# Editing a helical minibinder against a cold shock protein

The starting design was a helical minibinder of 91 residues, and it had no reliably predicted position on its target, a cold shock CspA family protein from Nocardia puris. Structures and the effects of edits were all deduced from computer predictions, not measured.

Target sequence: MQAEHTLTPDTEERCGVVVWFNAETGWGIVEDGDLRAIVRRDGLDLTRLRRGTTLQTGQRIAFRVRLRGSDFEAHAVADPDRRQSE

Starting design: DPELKREIAELKRLFDRLERLVEEALRNANAERKELYKERITEAYERFVKLARKLLPRLRRRGKDTSFLEKRWRGATAMYEFIMKKLEELQ

Modelled complex:
Amino acid sequence: MQAEHTLTPDTEERCGVVVWFNAETGWGIVEDGDLRAIVRRDGLDLTRLRRGTTLQTGQRIAFRVRLRGSDFEAHAVADPDRRQSE
Amino acid sequence: DPELKREIAELKRLFDRLERLVEEALRNANAERKELYKERITEAYERFVKLARKLLPRLRRRGKDTSFLEKRWRGATAMYEFIMKKLEELQ
Repeated sequence: MQAEHTLTPDTEERCGVVVWFNAETGWGIVEDGDLRAIVRRDGLDLTRLRRGTTLQTGQRIAFRVRLRGSDFEAHAVADPDRRQSE
Repeated sequence: DPELKREIAELKRLFDRLERLVEEALRNANAERKELYKERITEAYERFVKLARKLLPRLRRRGKDTSFLEKRWRGATAMYEFIMKKLEELQ
């Protein structure tokens, strides 16, 4: 039996919020319900984010979760609202 | 209202101090230092929360928007819970 409780598949996109992000150090925390993950600058999808390489506290986002080392980390972070592409 | 503005500025300073300590802990903590960081971060978090608890009803009584305080409070709590878990994992 596999340890399936760790299955938040990389293909499953979640919606959550930025808890905190420091643009100078390039890292922060995002959450979706009880899930909390580190976000780093290299996890931002710059083609899908209006504000480029920064995130703001309370900003709604879409993201995926991957395992990096022993920690879960957010990646493919993007704006969830398609109206923002205008 | 200058007293309320001063307290809001202090709330922001306390949040920034908490943030700085969390960043410092992520870079510098190890098993030897973990209890020191736990104590410093807990103190910073509690000072932030104490002021937030005083400010929230004062803002409500004056009909002021409270969303910025609530968002900062949520952020402070999430930072606190995250770093305490990380520090606890140190061997």

Residues belong to the binder unless identified as the target's.

## Trial 1: E23->M and K71->N

E23 lay in helix 1 and K71 in helix 3, and neither had contacts that could be assigned. Predicted affinity increased, and the variant became the running best. M23 packed against target W27, in a strand, and N71 against target T57, in a loop. Methionine probably suited an aromatic ring better than a charged glutamate did, although either edit could have supplied the gain.

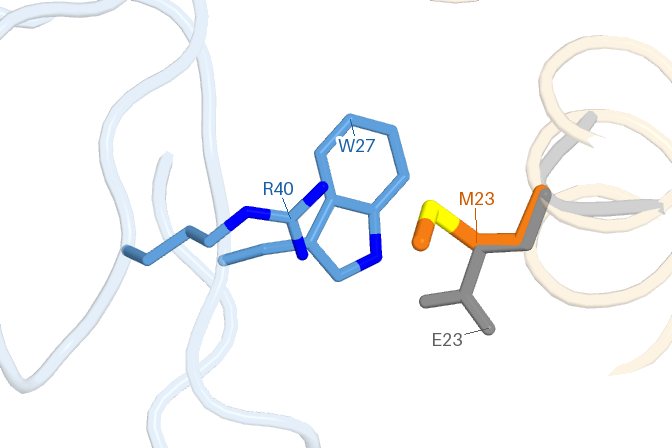
E23->M near target W27 and R40, with the old side chain gray, the new one orange and target residues blue. Throughout, dashed lines are the polar contacts of just the one model drawn; the text counts only contacts that most of the models share.

## Trial 2: E19->Y

E19, in helix 1, rested against target W20, N22 and W27 and hydrogen-bonded to target N22, T25 and W27. With tyrosine there, predicted affinity decreased sharply, and the edit was dropped. The binder could no longer be placed reliably. A bulky ring with one hydroxyl probably could not reproduce the bonds accepted by two carboxylate oxygens.

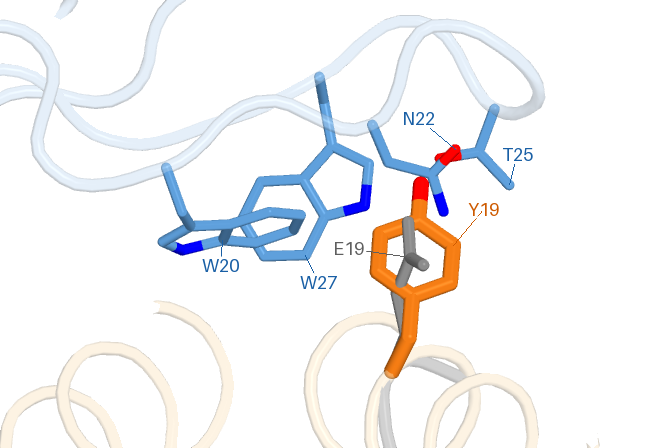
E19->Y beside target W20, N22, T25 and W27.

## Trial 3: D16->V, E19->D and K86->Y

In helix 1, D16 had no consistent target contact, while E19 held its hydrogen bonds. K86, in helix 3, formed a salt bridge with target D71 and bonded to the backbone of target S70. Predicted affinity decreased, so the running best stood. The variant's placement was uncertain. Aspartate may have been too short for the bonds of E19, and tyrosine lacked lysine's charge, but the effects were not separated.

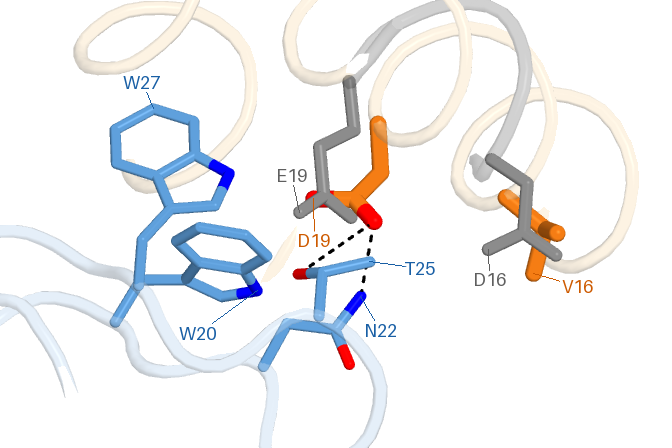
E19->D and D16->V with target W20, N22, T25 and W27.

## Trial 4: A78->Y and K86->F

Both edits put aromatic rings on helix 3, where A78 touched target V19 and K86 paired with target D71. The pair decreased predicted affinity and was discarded. No dependable binding arrangement emerged. Tyrosine may have crowded a space suited to alanine, or the loss of the lysine's salt bridge may have been responsible.

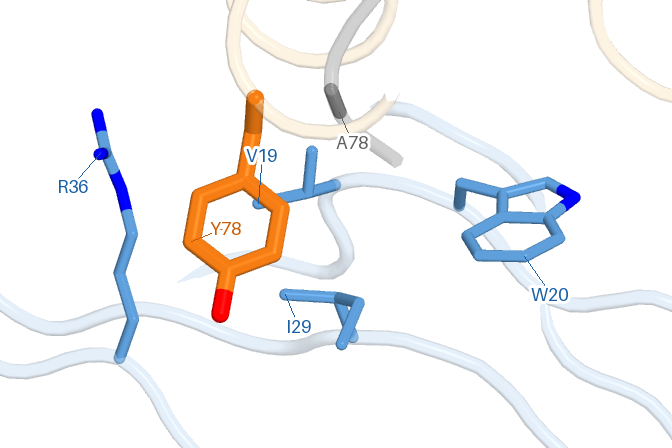
A78->Y near target V19, W20, I29 and R36.

## Trial 5: K12->R, E19->H and M79->W

K12, in helix 1, had no regular partner. E19 bonded to target N22, T25 and W27, and M79, in helix 3, lay against target W20 and W27. A large decrease in predicted affinity left the running best unchanged. New contacts could not be assigned. Histidine may have disrupted the hydrogen bonds, and W79 may have been too bulky beside the target's tryptophans.

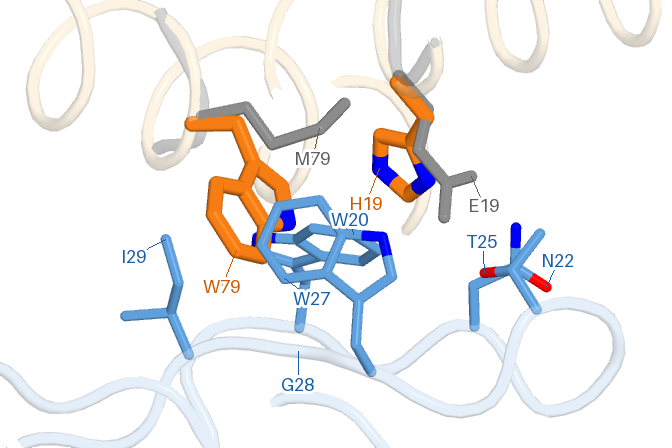
E19->H and M79->W with target W20, N22, T25 and W27.

## Trial 6: K5->R, L26->I and R40->E

L26, in helix 1, packed against target I38. Neither K5, in the same helix, nor R40, in helix 2, engaged the target steadily. Predicted affinity increased, and all three edits were carried forward. I26 touched both W27 and I38 of the target, whereas R5 and E40 gained no partners. Isoleucine's different branching may have fitted this nonpolar patch better, though the other edits, one of them a charge reversal, could have contributed.

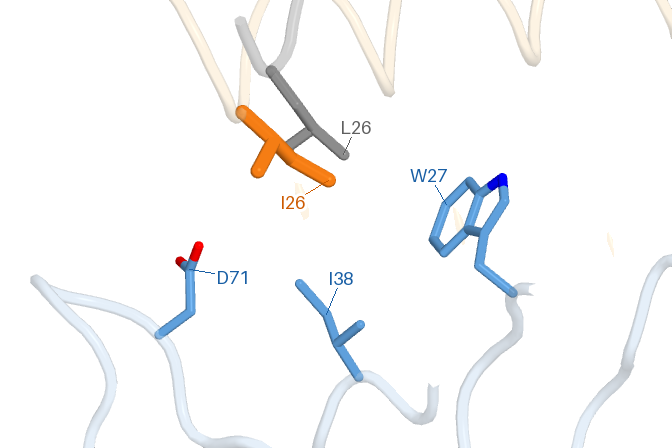
L26->I near target W27, I38 and D71.

## Trial 7: E19->Q, V22->I and Q91->L

E19 still made its hydrogen bonds, V22 in helix 1 touched target W27, and Q91, at the chain's end, had no steady contact. Predicted affinity decreased greatly, and none of the edits was kept. The binder lost its defined position. Glutamine resembles glutamate in size but is neutral, so charge may have mattered; crowding by I22 was also possible.

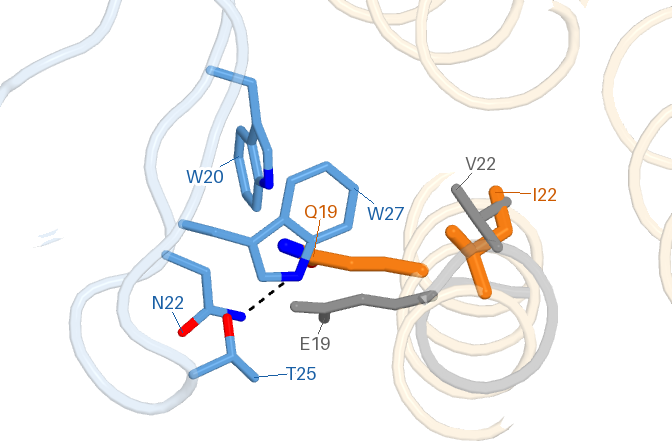
E19->Q and V22->I beside target W20, N22, T25 and W27.

## Trial 8: L51->Y

L51 sat in helix 2 with no consistent target contact. Tyrosine increased predicted affinity and joined the running best. Y51 found no target partner either, so the contacts did not explain the gain. An effect on the packing of the binder's own helices was one possibility.

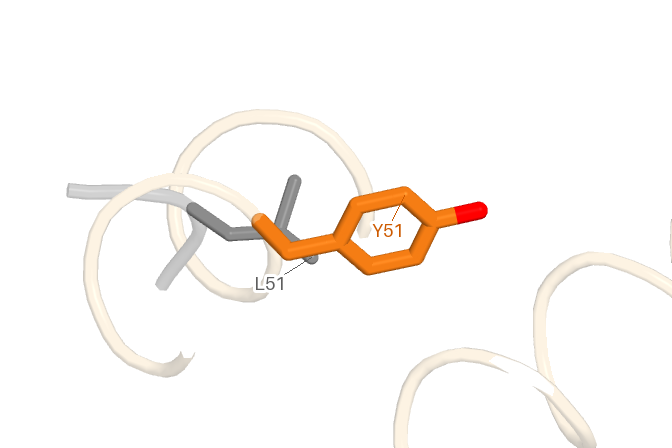
L51->Y, with no target residue close enough to be drawn.

## Trial 9: F15->L, E81->D and K86->Q

F15, in helix 1, lay against target W20. In helix 3, E81 and K86 formed salt bridges with target R36 and D71, respectively. The edits brought a steep decrease in predicted affinity and were set aside. The complex had no trustworthy geometry. Removing a ring, shortening an acid and neutralizing a lysine could each have weakened a contact.

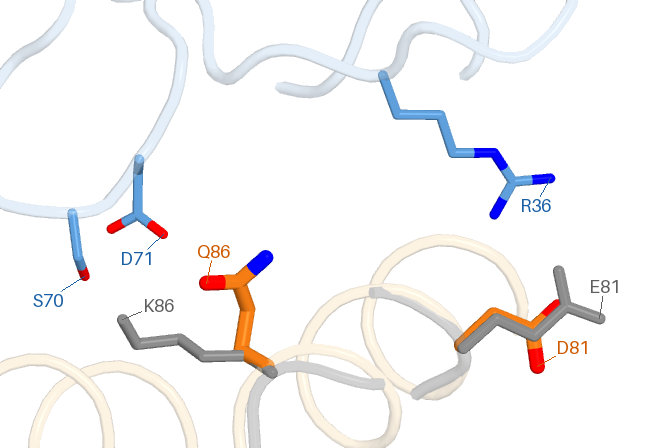
K86->Q and E81->D with target R36, S70 and D71.

## Trial 10: F68->Y

F68, in helix 3, made no steady contact with the target. Adding a hydroxyl left predicted affinity essentially unchanged, and the running best kept phenylalanine. Y68 likewise had no target partner, so the hydroxyl apparently added nothing to the interface.

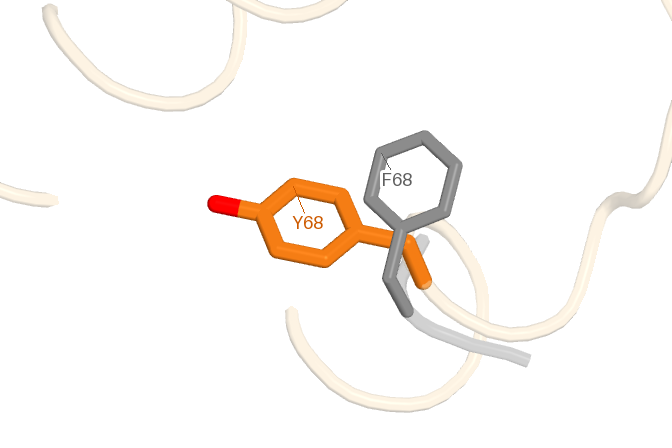
F68->Y, with no target residue near enough to show.

## Trial 11: E19->L and E81->P

E19 bonded to target N22, T25 and W27, and E81 paired with target R36. Predicted affinity decreased sharply, and neither edit was retained. The binder's position became uncertain. Leucine's side chain cannot form hydrogen bonds, while proline removes a charge and tends to distort helices, so either could have caused the loss.

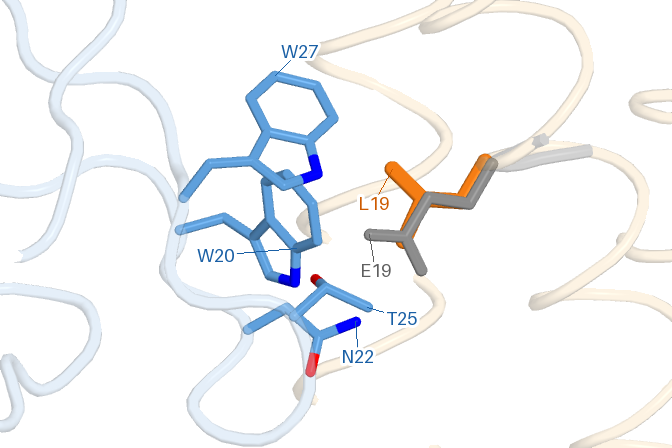
E19->L near target W20, N22, T25 and W27.

## Trial 12: E19->K and E81->A

The same two glutamates, with the same partners, became lysine and alanine. The running best stood after a large decrease in predicted affinity. No reliable contacts could be read. Since alanine favors helices, helix distortion was a less likely cause here than the reversed charge at position 19 or the missing salt bridge to target R36.

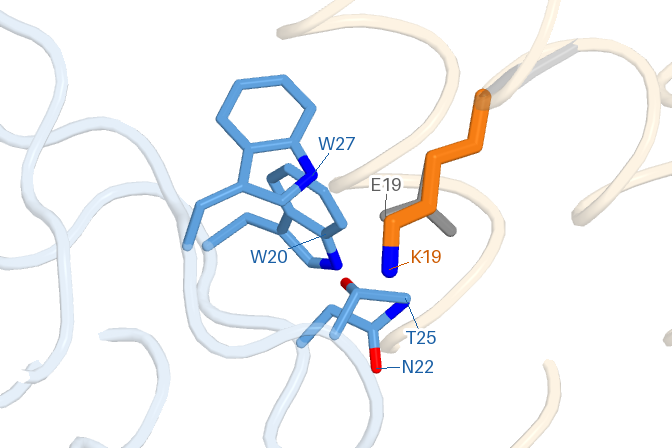
E19->K beside target W20, N22, T25 and W27.

## Trial 13: F15->D

This edit replaced the ring that rested on target W20 with a short acidic side chain. Predicted affinity decreased greatly, and F15 stayed. The variant had no well-defined place on the target. Aspartate probably offered the tryptophan too little nonpolar surface, and its charge would have been costly to bury.

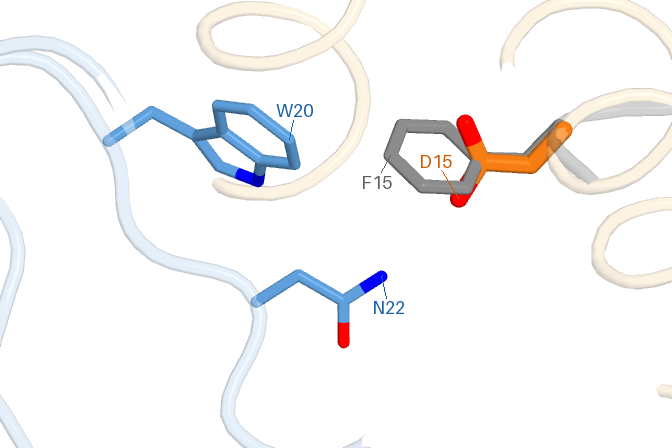
F15->D near target W20 and N22.

## Trial 14: N71->Q

In the running best, N71 hydrogen-bonded to target T57. Lengthening it to glutamine decreased predicted affinity, so asparagine remained. Q71 made no lasting target contact. The amide group was the same, suggesting that one extra methylene moved it out of bonding position.

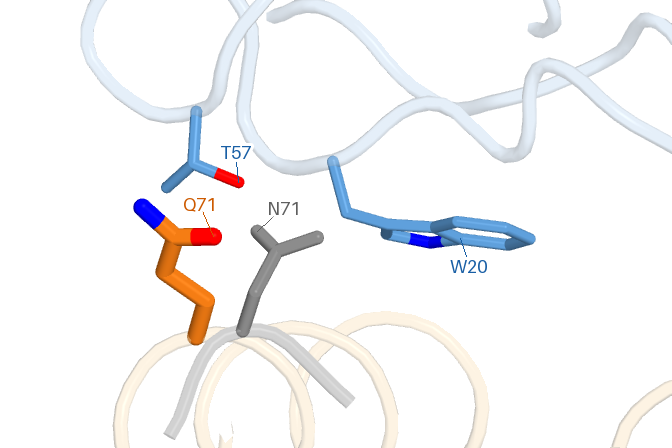
N71->Q with target W20 and T57.

## Trial 15: F15->Y

Here the ring that packed against target W20 was kept and given a hydroxyl. The result was a steep decrease in predicted affinity, and the edit was dropped. Y15 only grazed target N22 and no longer lay against the tryptophan. The site apparently had little tolerance for added length or polarity, even on an aromatic side chain.

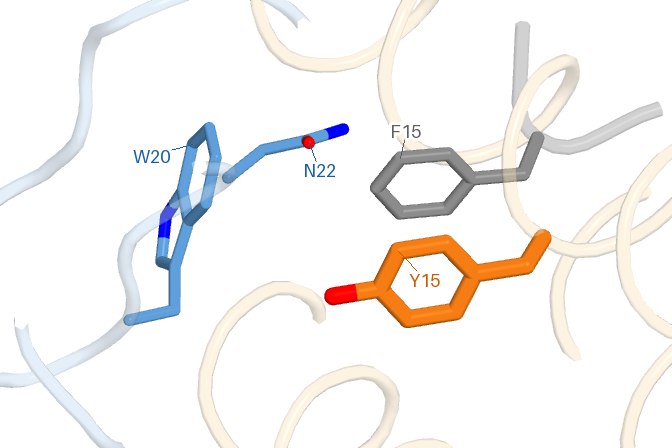
F15->Y beside target W20 and N22.

## Trial 16: R74->I

R74, in helix 3, leaned on target T57 without forming a salt bridge to the target. Predicted affinity increased greatly, making this variant the running best. I74 packed against the same threonine. A compact nonpolar side chain probably matched the threonine's methyl group better, without bringing a flexible, charged group into the interface.

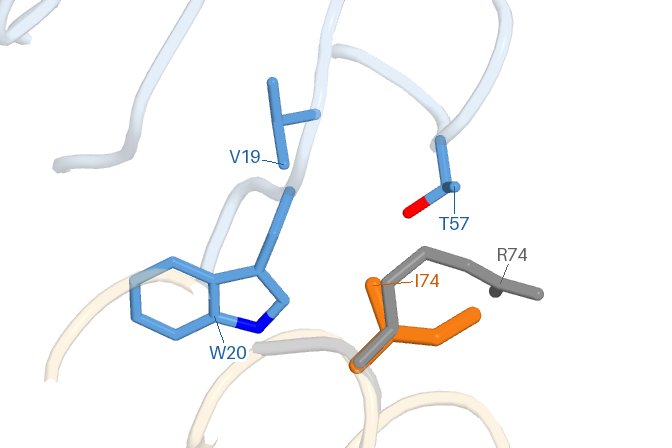
R74->I near target V19, W20 and T57.

## Trial 17: A9->G, M23->V and F68->Y

M23 touched target W27, while A9, in helix 1, and F68 had no steady partners. Together the edits decreased predicted affinity and were not kept. V23 still reached target W27, and G9 and Y68 gained no contacts. Elsewhere, N71 lost its hydrogen bond to target T57, and E81 its salt bridge with target R36. Glycine and valine favor helices less than the residues they replaced and may have shifted the binder, but Y68 could also have contributed.

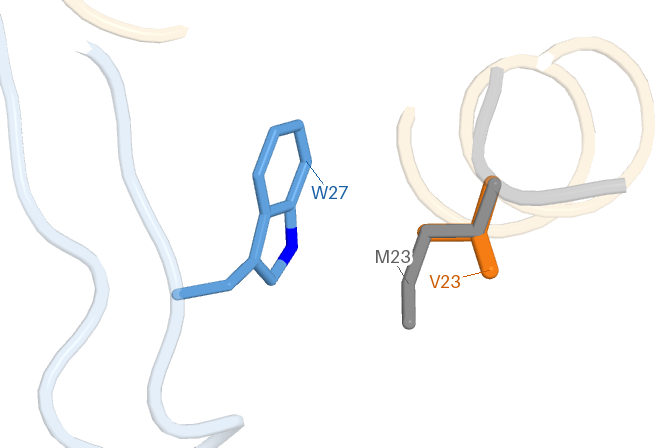
M23->V beside target W27.

## Trial 18: F68->Y

F68, still without a steady target contact, was changed alone in a design that now contained I74. Predicted affinity decreased, and the running best was retained. Y68 again had no target partner, leaving the loss unexplained by contacts. The contrast with trial 10 suggested that an edit's effect can depend on the surrounding sequence.

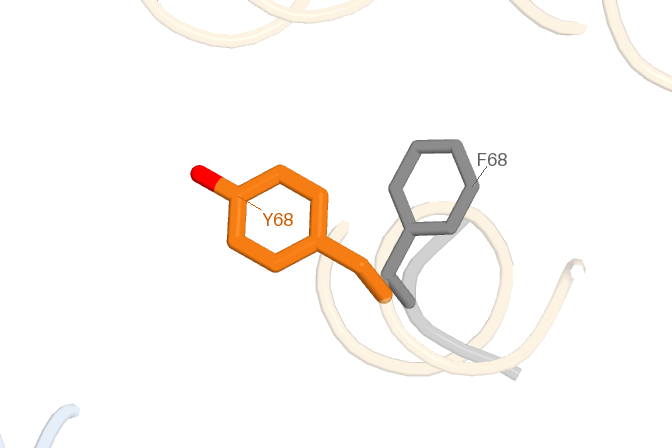
F68->Y, with no target residue within drawing range.

## The resulting design

The overall best came from trial 16 and carried K5->R, E23->M, L26->I, R40->E, L51->Y, K71->N and R74->I. Its predicted affinity was far higher than that of the starting design, and its interface was modelled with confidence.

Final design: DPELRREIAELKRLFDRLERLVMEAIRNANAERKELYKEEITEAYERFVKYARKLLPRLRRRGKDTSFLENRWIGATAMYEFIMKKLEELQ

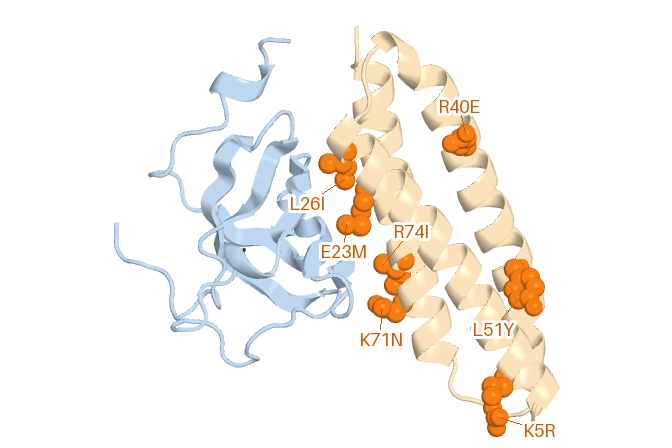
The whole final complex, with the target pale blue, the binder pale orange and side chains that differ from the start as orange spheres.

## What the target wants from a binder

The predictions favored nonpolar side chains from helices 1 and 3 over the target's strands. F15 met target W20, M23 met target W27, and M79 touched both. I26 lay against target W27 and I38, and F82, which was never edited, against target I29 and I38. Beside target T57, isoleucine at position 74 was strongly preferred to arginine.

Around this patch, the predictions favored polar groups of particular length and charge. E19 bonded to target N22, T25 and W27, and every variant lacking it lost predicted affinity, although only E19->Y was tested alone. Asparagine at position 71 bonded to target T57 where glutamine did not. K12, E81 and K86 formed salt bridges with target E24, R36 and D71, respectively, though their separate contributions were not isolated.

On these predictions, the clearest edits to avoid were replacing E19, putting a polar group at position 15 and lengthening N71. Less certain evidence argued against enlarging A78 or M79, replacing E81 or K86, and placing tyrosine at position 68.